The target is a bacterial DUF4268 domain-containing protein.

Target sequence: MKDYAKVVIEKKGLSSLQESINIGKQVMEQKLAAYKKKIEKFEQARGMDTKTFTMLFNKGELGDNKEWIEWDHVANVANLLNRKIHDLENLKYEY

Starting antibody Fv, with each chain numbered sequentially: VH: EVQLVQSGAEVKKPGESLKISCKGSGYTFTDYFLHWVRQAPGQRLEWMGSINPRYGTPAYNQKFKDRFVFSLDTSVSTAYLQISSLKAEDTAVYYCARYSETGFDYWGQGTTVTVSS VL: DIQMTQSPSSVSASVGDRVTITCSASQGNSDLLNWYQQKPGKAPKLLIYHANKLQSGVPSRFSGSGSGTDFTLTISSLQPEDFATYYCQYNYDGSYTFGGGTKLEIK

Predicted complex (target, then binder):
Amino acid sequence: MKDYAKVVIEKKGLSSLQESINIGKQVMEQKLAAYKKKIEKFEQARGMDTKTFTMLFNKGELGDNKEWIEWDHVANVANLLNRKIHDLENLKYEY
Amino acid sequence: EVQLVQSGAEVKKPGESLKISCKGSGYTFTDYFLHWVRQAPGQRLEWMGSINPRYGTPAYNQKFKDRFVFSLDTSVSTAYLQISSLKAEDTAVYYCARYSETGFDYWGQGTTVTVSS
Amino acid sequence: DIQMTQSPSSVSASVGDRVTITCSASQGNSDLLNWYQQKPGKAPKLLIYHANKLQSGVPSRFSGSGSGTDFTLTISSLQPEDFATYYCQYNYDGSYTFGGGTKLEIK
């Protein structure tokens, strides 16, 4: 069961709210694209996908390397941005 | 069941080209990097490189940067190894293998390539 | 590039014997060292992953040990189906390097 919140605004302010949300989404999409490029570079250098890396990293199988911490961080930020973009795409508007 | 099925044996002359296929089934093809491994007769296994199955971006062992091209067609879950300007020293068995958290857990059956005059 | 030194290059043994095979990497701090069995005309089969973890379906007479750069595969009581060539494979710094192999032959 989804947990919805409702926001009440005057109808004349709706277009300004929607424009601001769209700008914020565009900024997050731009950041996400940059993090995806970083992820691709990590994967390319190591010959494995990030899901496989995350499993190995979380189990302590990779040994000590500062690059692993950076890869994990970049993967977590990318997941967060993707989740936030998805949340904005699922907004419902009632007039 | 995870399977990697490779194309059949090839007999070629020096200077010719060939293309080996490796079709994956029983798993999400785009979830795992696919690697190519060569074994010349009586020799050790030799890692050639990998391909990102999501983007099709290859990475090569320095030794295999020339004449060897990795590619893929994700619509049919198939990776390809193309070898151009074949030489006698290219005579080997060529394997594809996927890399997972347990290592190279699934391998193709191998494709025997013979290059002779 | 890393070099893998696998020894011995061959060993002759009888059913029931204990066999030990070693691999040394020229450098590394990874425990991503795997052991494979290969029979003539067949693809390699994963036995041990991450130095000491037994792959599903592999008999418990196979075991692995070691860390960092020095690793060992042990077969505690050799069976007829164990006569094959064994390879280690090390994953370090984007390189996937195989040892030279150890051919295990019947005495």
């Amino acid at each position: 069961m989804k947990d919805y919140a409702k926001v009440v605004i005057e109808k004349k302010g709706l277009s300004s709210l929607q424009e601001s949300i769209n700008i914020g989404k565009q900024v997050m999409e731009q950041k996400l694209a940059a993090y995806k490029k970083k992820i691709e570079k990590f994967e390319q250098a190591r010959g494995m996908d990030t899901k496989t890396f995350t499993m190995l990293f979380n189990k302590g199988e990779l040994g000590d390397n500062k690059e692993w911490i950076e890869w994990d961080h970049v993967a977590n930020v990318a997941n967060l941005l993707n989740r936030k973009i998805h949340d904005l795409e699922n907004l419902k508007y009632e007039y | 069941e995870v399977q990697l099925v490779q194309s059949g044996a090839e007999v070629k002359k020096p200077g010719e080209s060939l293309k080996i296929s490796c079709k994956g089934s029983g798993y999400t093809f785009t979830d795992y990097f696919l690697h190519w491994v060569r074994q010349a007769p009586g020799q050790r296994l030799e890692w050639m490189g990998s391909i990102n199955p999501r983007y099709g971006t290859p990475a090569y062992n320095q030794k295999f940067k020339d004449r060897f091209v990795f590619s893929l067609d994700t619509s049919v879950s198939t990776a390809y190894l193309q070898i151009s300007s074949l030489k006698a020293e290219d005579t080997a068995v060529y394997y594809c293998a996927r890399y997972s958290e347990t290592g190279f857990d699934y391998w193709g059956q191998g494709t025997t390539v013979t290059v002779s005059s | 590039d890393i070099q893998m030194t696998q020894s011995p290059s061959s060993v002759s043994a009888s059913v029931g014997d204990r066999v030990t095979i070693t691999c040394s990497a020229s450098q590394g701090n990874s425990d991503l060292l795997n052991w494979y069995q290969q029979k003539p005309g067949k693809a390699p089969k994963l036995l041990i992953y991450h130095a000491n973890k037994l792959q599903s379906g592999v008999p418990s007479r196979f075991s692995g040990s070691g860390s960092g750069t020095d690793f060992t595969l042990t077969i505690s009581s050799l069976q007829p189906e164990d006569f094959a060539t064994y390879y280690c494979q090390y994953n370090y710094d984007g390189s996937y390097t195989f040892g030279g192999g150890t051919k295990l032959e019947i005495k």

All structures and outcomes here are computed, with each mutation judged from a predicted interface rather than measured.

Q: With the starting design as the parent, what does heavy E101F do?

A: It gives a poorer predicted binder. In the parent, heavy E101 in CDR-H3 rests against target M55. A phenylalanine might seem a natural partner for methionine, but this design has no reliable pose, so contacts cannot explain the loss. The parent stays.

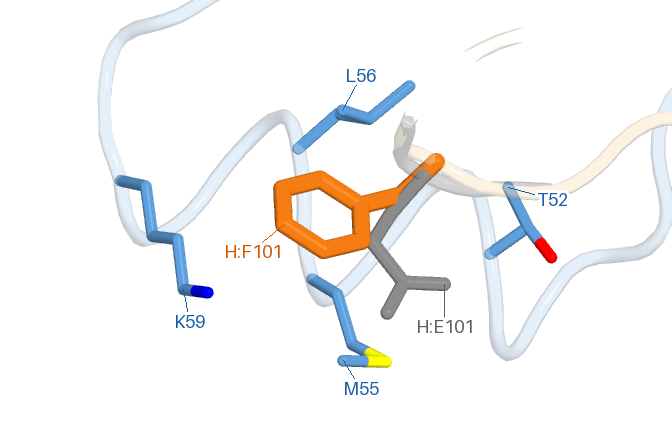
Heavy E101F, overlaid on the parent's pose near target T52, M55, L56 and K59, with the old side chain gray, the new one orange and target residues blue. The close-ups each come from a single predicted structure, whose polar contacts are dashed; some don't hold up in repeat predictions, and the text doesn't count them.

Q: How does heavy F33W fare?

A: Predicted binding is poorer, and the mutation is dropped. Heavy F33 in CDR-H1 lies against target E43, G47, M48 and D49, where a helix gives way to a loop. With tryptophan, the complex cannot be modelled with confidence. The larger ring may not fit a site that suits phenylalanine.

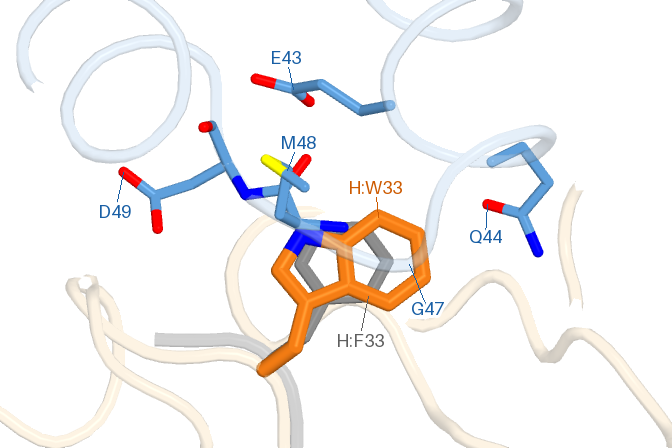
Heavy F33W, overlaid on the parent's pose beside target E43, G47, M48 and D49.

Q: What happens with heavy T57I and light Y96D together?

A: The pair makes a poorer predicted binder and is not kept. In the parent, heavy T57 in CDR-H2 contacts target Q44, while light Y96 in CDR-L3 hydrogen-bonds to the backbone of target R46 and G47. A short aspartate would be unlikely to reach as far as tyrosine. However, no dependable pose emerges, and either mutation could be responsible.

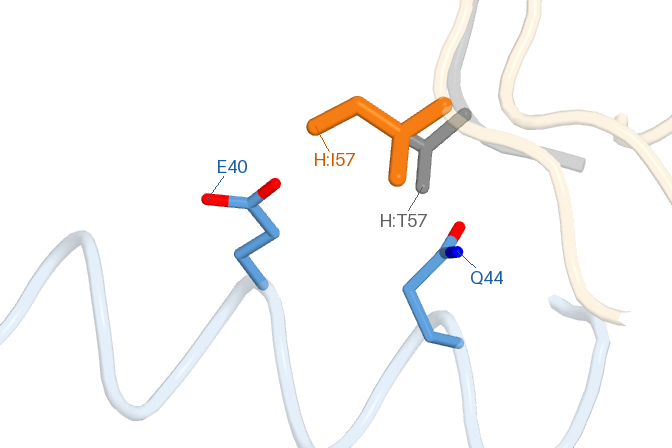
Heavy T57I near target E40 and Q44.

Q: What is the effect of heavy P58I?

A: This design is a poorer predicted binder, so proline stays. The backbone of heavy P58 hydrogen-bonds to target Q44. Isoleucine has the same backbone carbonyl, but lacks the ring that may hold CDR-H2 in position. That explanation is tentative, since the design's placement on the target is uncertain.

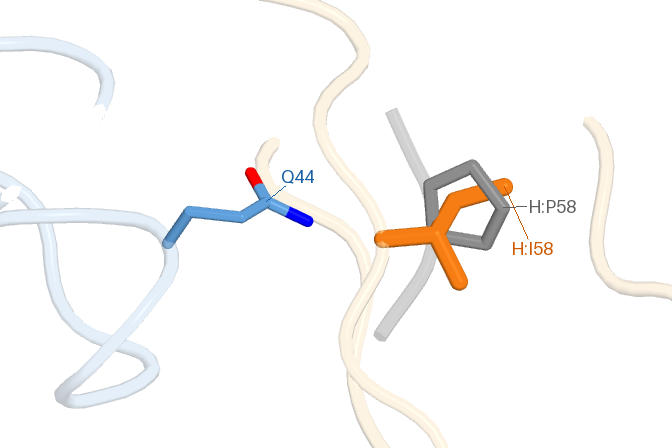
Heavy P58I, overlaid on the parent's pose next to target Q44.

Q: How does heavy Y32F compare with the parent?

A: Predicted binding is about the same. Either ring at this CDR-H1 position only grazes target D49 and T52, which suggests that the hydroxyl contributes little. A salt bridge appears between heavy E101 and target K59 without a clear benefit. The parent is retained.

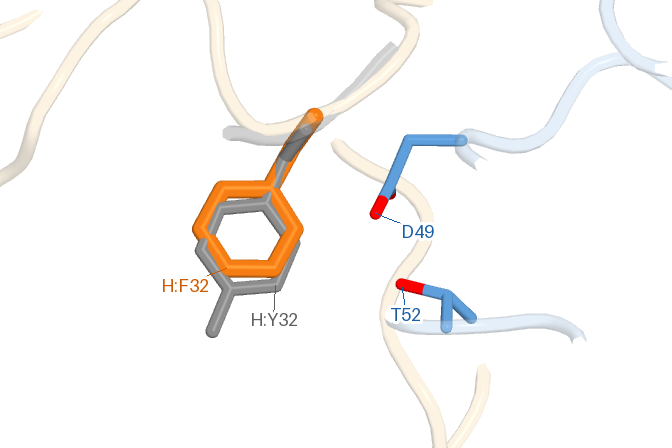
Heavy Y32F beside target D49 and T52.

Q: What comes of heavy F33L?

A: The result is a poorer predicted binder with no trustworthy pose, and it is set aside. Leucine is hydrophobic but lacks the flat face that heavy F33 presents to target E43, G47, M48 and D49. Since tryptophan also loses ground, size and shape probably matter here beyond hydrophobicity.

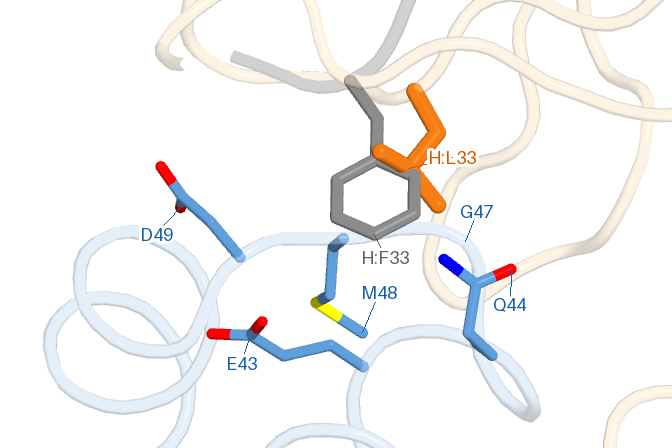
Heavy F33L among target E43, G47, M48 and D49.

Q: What about heavy F33S/S50G?

A: Predicted binding is again poorer, and the parent stands. Serine removes the ring at heavy 33, while glycine removes the side chain of heavy S50, a CDR-H2 residue that only brushes target G47. No convincing pose results. Losing the ring is a plausible cause, given the other substitutions there, but this design cannot separate the mutations.

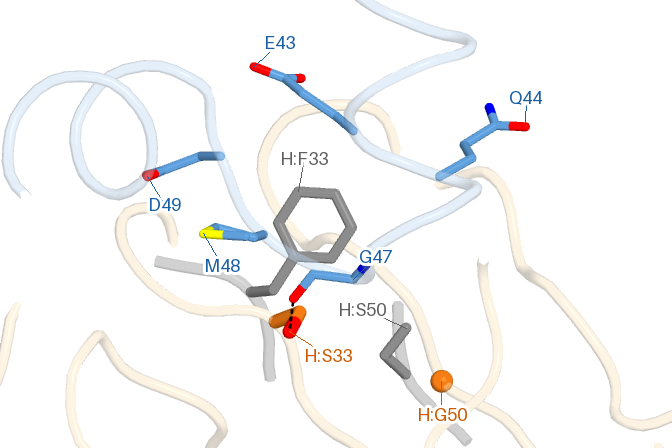
Heavy F33S/S50G near target E43, Q44, G47, M48 and D49.

Q: How does heavy D31Y/Y99F perform?

A: It is a poorer predicted binder and is discarded. In the parent, heavy D31 in CDR-H1 makes glancing contact with target D49 and K51, and heavy Y99 in CDR-H3 packs against target M48. The mutations exchange a charge for a bulky ring and remove a hydroxyl, respectively. Without a reliable pose, the cause remains open.

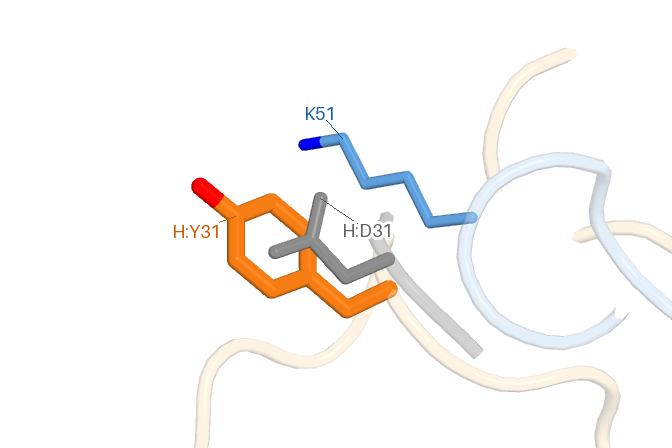
Heavy D31Y next to target K51.

Q: What does heavy Y55L/Y99L do?

A: Together they make a better predicted binder, which becomes the parent. Each leucine keeps the partner its tyrosine had: target E40 for heavy 55 in CDR-H2, and target M48 for heavy 99. Light Y96 loses its hydrogen bond to the target G47 backbone. Smaller aliphatic side chains may settle more easily here, and leucine is a good chemical match for methionine. Still, the contacts do not explain the gain, and neither mutation can be credited alone.

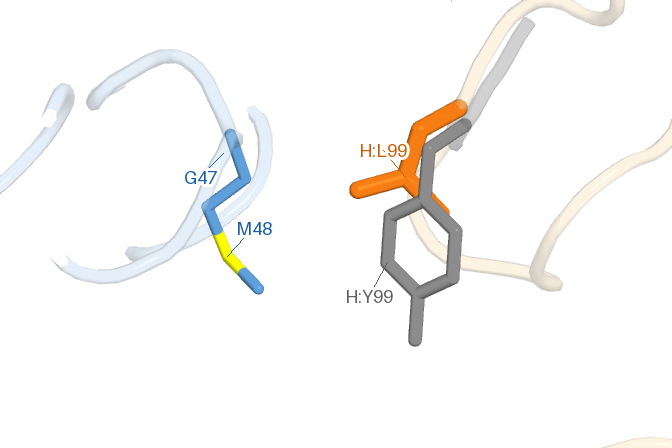
Heavy Y99L beside target G47 and M48.

Q: On this parent, what is the effect of light K53N?

A: Predicted binding hardly changes, so the mutation is not carried forward. Light K53 in CDR-L2 forms a salt bridge with target E61, whereas asparagine has no stable contact. Meanwhile, light N29 gains contact with target G63, light L32 with target L56, and the light D31 backbone hydrogen-bonds to that of target E61. Heavy E101 loses contact with target L56. These shifts may offset one another, and the salt bridge appears dispensable.

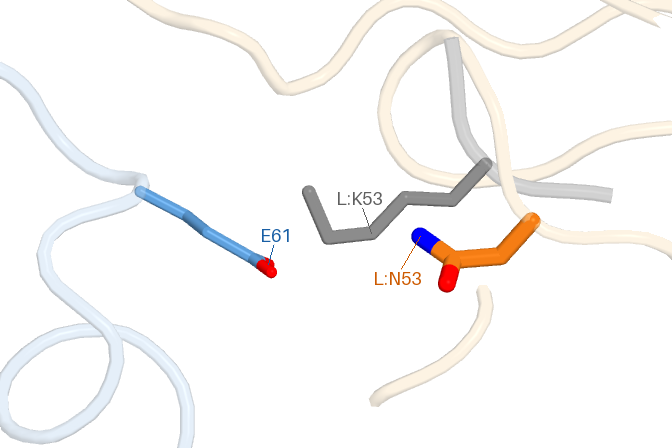
Light K53N near target E61.

Q: How does light D31K fare?

A: This is a far better predicted binder and becomes the parent. Light D31 in CDR-L1 only skims target E61. Lysine packs against that glutamate, and their backbones form a hydrogen bond. Nearby, light N29 gains contact with target G63 and a hydrogen bond to the target D64 backbone, while light L32 packs against target L56.

The target loop carries the acidic E61 and D64, so replacing a negative charge with a positive one probably lets CDR-L1 settle against it, although no salt bridge from light K31 is seen. Several of the same contacts appear with light K53N without a gain, which suggests that the side chain itself matters.

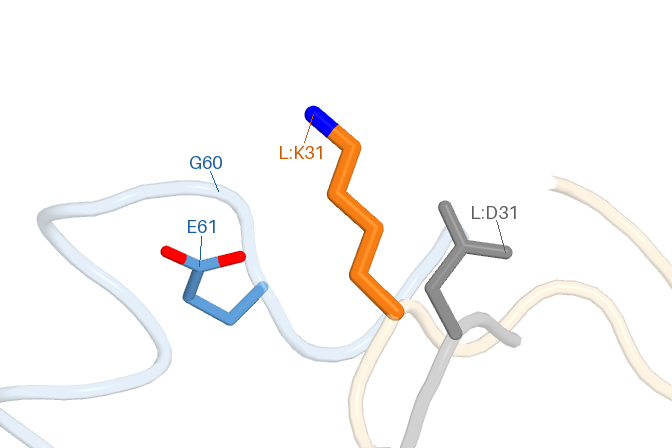
Light D31K beside target G60 and E61.

Q: What happens with light L32H?

A: Predicted binding is far poorer, and leucine stays. Light L32 packs against target L56 and E61, but histidine makes only faint contact with these and with target M48 and L62. Its neighbours suffer too: light N29 loses contact with target G63, and light K31 no longer packs against target E61. A polar ring seems ill suited to this largely hydrophobic patch, where leucine may anchor the whole loop.

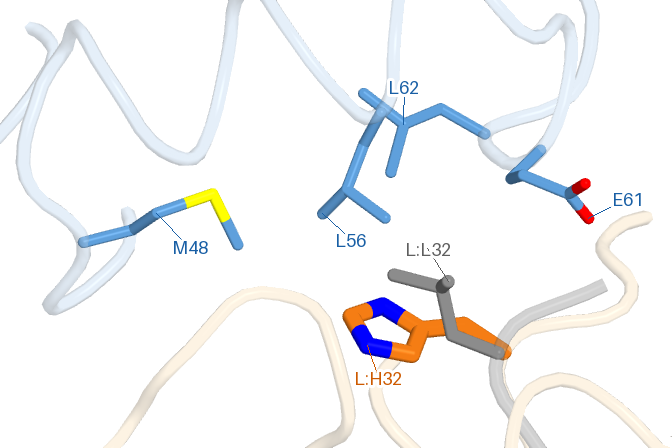
Light L32H among target M48, L56, E61 and L62.

Q: What does heavy E101F do on the current parent?

A: Here it yields a better predicted binder, which becomes the parent. Heavy E101 contacts target M55 and forms a salt bridge with target K59. Phenylalanine gives up that bridge and packs against target M55, L56 and K59, a helical surface where even lysine offers a nonpolar stretch. Heavy A59 also gains contact with target Q44.

The same mutation is unfavorable in the starting design. Its value therefore depends on the background, perhaps because the mutations adopted since then position CDR-H3 so that the ring can fit.

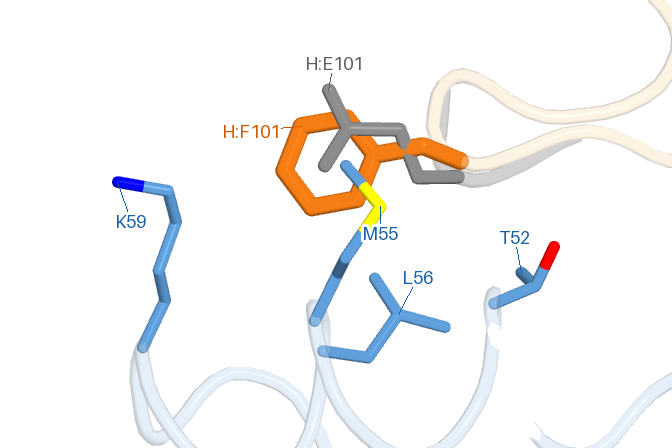
Heavy E101F beside target T52, M55, L56 and K59.

Q: What is the outcome of light G94D?

A: The design is a poorer predicted binder and is not kept. Light G94 in CDR-L3 lightly touches target A45 and R46. Aspartate packs against target A45 but brings its negative charge close to target E67, and neighbouring light D93 loses its salt bridge with target R46. Repulsion and the lost bridge probably outweigh the added contact.

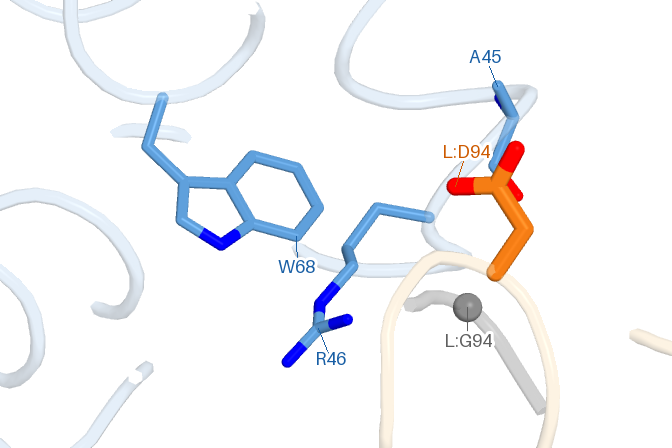
Light G94D near target A45, R46 and W68.

Q: How does light Y96F compare?

A: The two are about equal as predicted binders, and tyrosine is retained. Without the hydroxyl, the hydrogen bond to the target R46 backbone disappears, and the ring only grazes target R46 and G47. The light D93 backbone gains a hydrogen bond to target R46, which may compensate, while heavy A59 loses contact with target Q44. The hydroxyl seems optional in this setting.

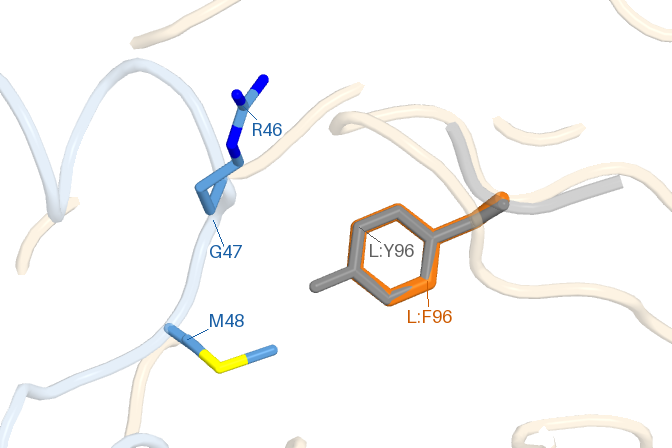
Light Y96F beside target R46, G47 and M48.

Q: What results from heavy S50F/L99K?

A: Predicted binding is poorer, so the parent stays. Where serine just brushes target G47, heavy F50 packs against target Q44 and G47, and heavy K99 keeps the contact with target M48. The heavy T57 backbone gains a hydrogen bond to target Q44, but heavy R54 loses its salt bridge with target E43, and heavy A59 loses contact with target Q44. The ring may displace CDR-H2, or the lysine charge may be costly beside methionine. The pair cannot distinguish these explanations.

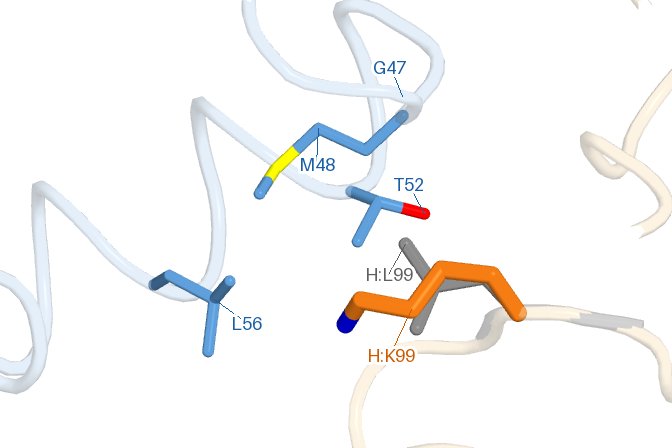
Heavy L99K near target G47, M48, T52 and L56.

The best design overall carries heavy Y55L/Y99L/E101F and light D31K. It is a far better predicted binder than the starting design, and its interface is modelled with moderate confidence.

Final sequence: VH: EVQLVQSGAEVKKPGESLKISCKGSGYTFTDYFLHWVRQAPGQRLEWMGSINPRLGTPAYNQKFKDRFVFSLDTSVSTAYLQISSLKAEDTAVYYCARLSFTGFDYWGQGTTVTVSS VL: DIQMTQSPSSVSASVGDRVTITCSASQGNSKLLNWYQQKPGKAPKLLIYHANKLQSGVPSRFSGSGSGTDFTLTISSLQPEDFATYYCQYNYDGSYTFGGGTKLEIK

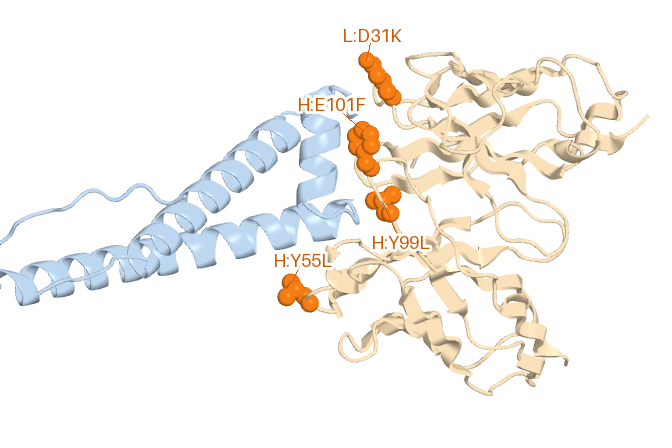
The whole final complex, with the target pale blue, the binder pale orange and side chains that differ from the start shown as orange spheres.

Against this target, the predictions favor nonpolar side chains around target M48, M55 and L56. These are phenylalanine at heavy 33, leucine at light 32 and, once the other adopted mutations are present, phenylalanine at heavy 101. Leucines at heavy 55 and 99 are supported as a pair. Facing the acidic target loop around E61, lysine at light 31 is strongly preferred to aspartate.

Polar contacts complete the modelled interface. Heavy R54 pairs with target E43, and light D93 with target R46. Heavy H35 hydrogen-bonds to the target G47 backbone, light N29 to the target D64 backbone, and the heavy P58 backbone to target Q44. Of these binder positions, only heavy 58 is tested directly, and it favors proline over isoleucine. The light K53 salt bridge and the hydroxyls of heavy Y32 and light Y96 appear to matter little.

The predictions argue against resizing heavy F33, putting histidine at light 32 or placing an acid at light 94, near target E67. They also caution against trading existing salt bridges to target E43 or R46 for extra packing, as both designs that do so are poorer predicted binders.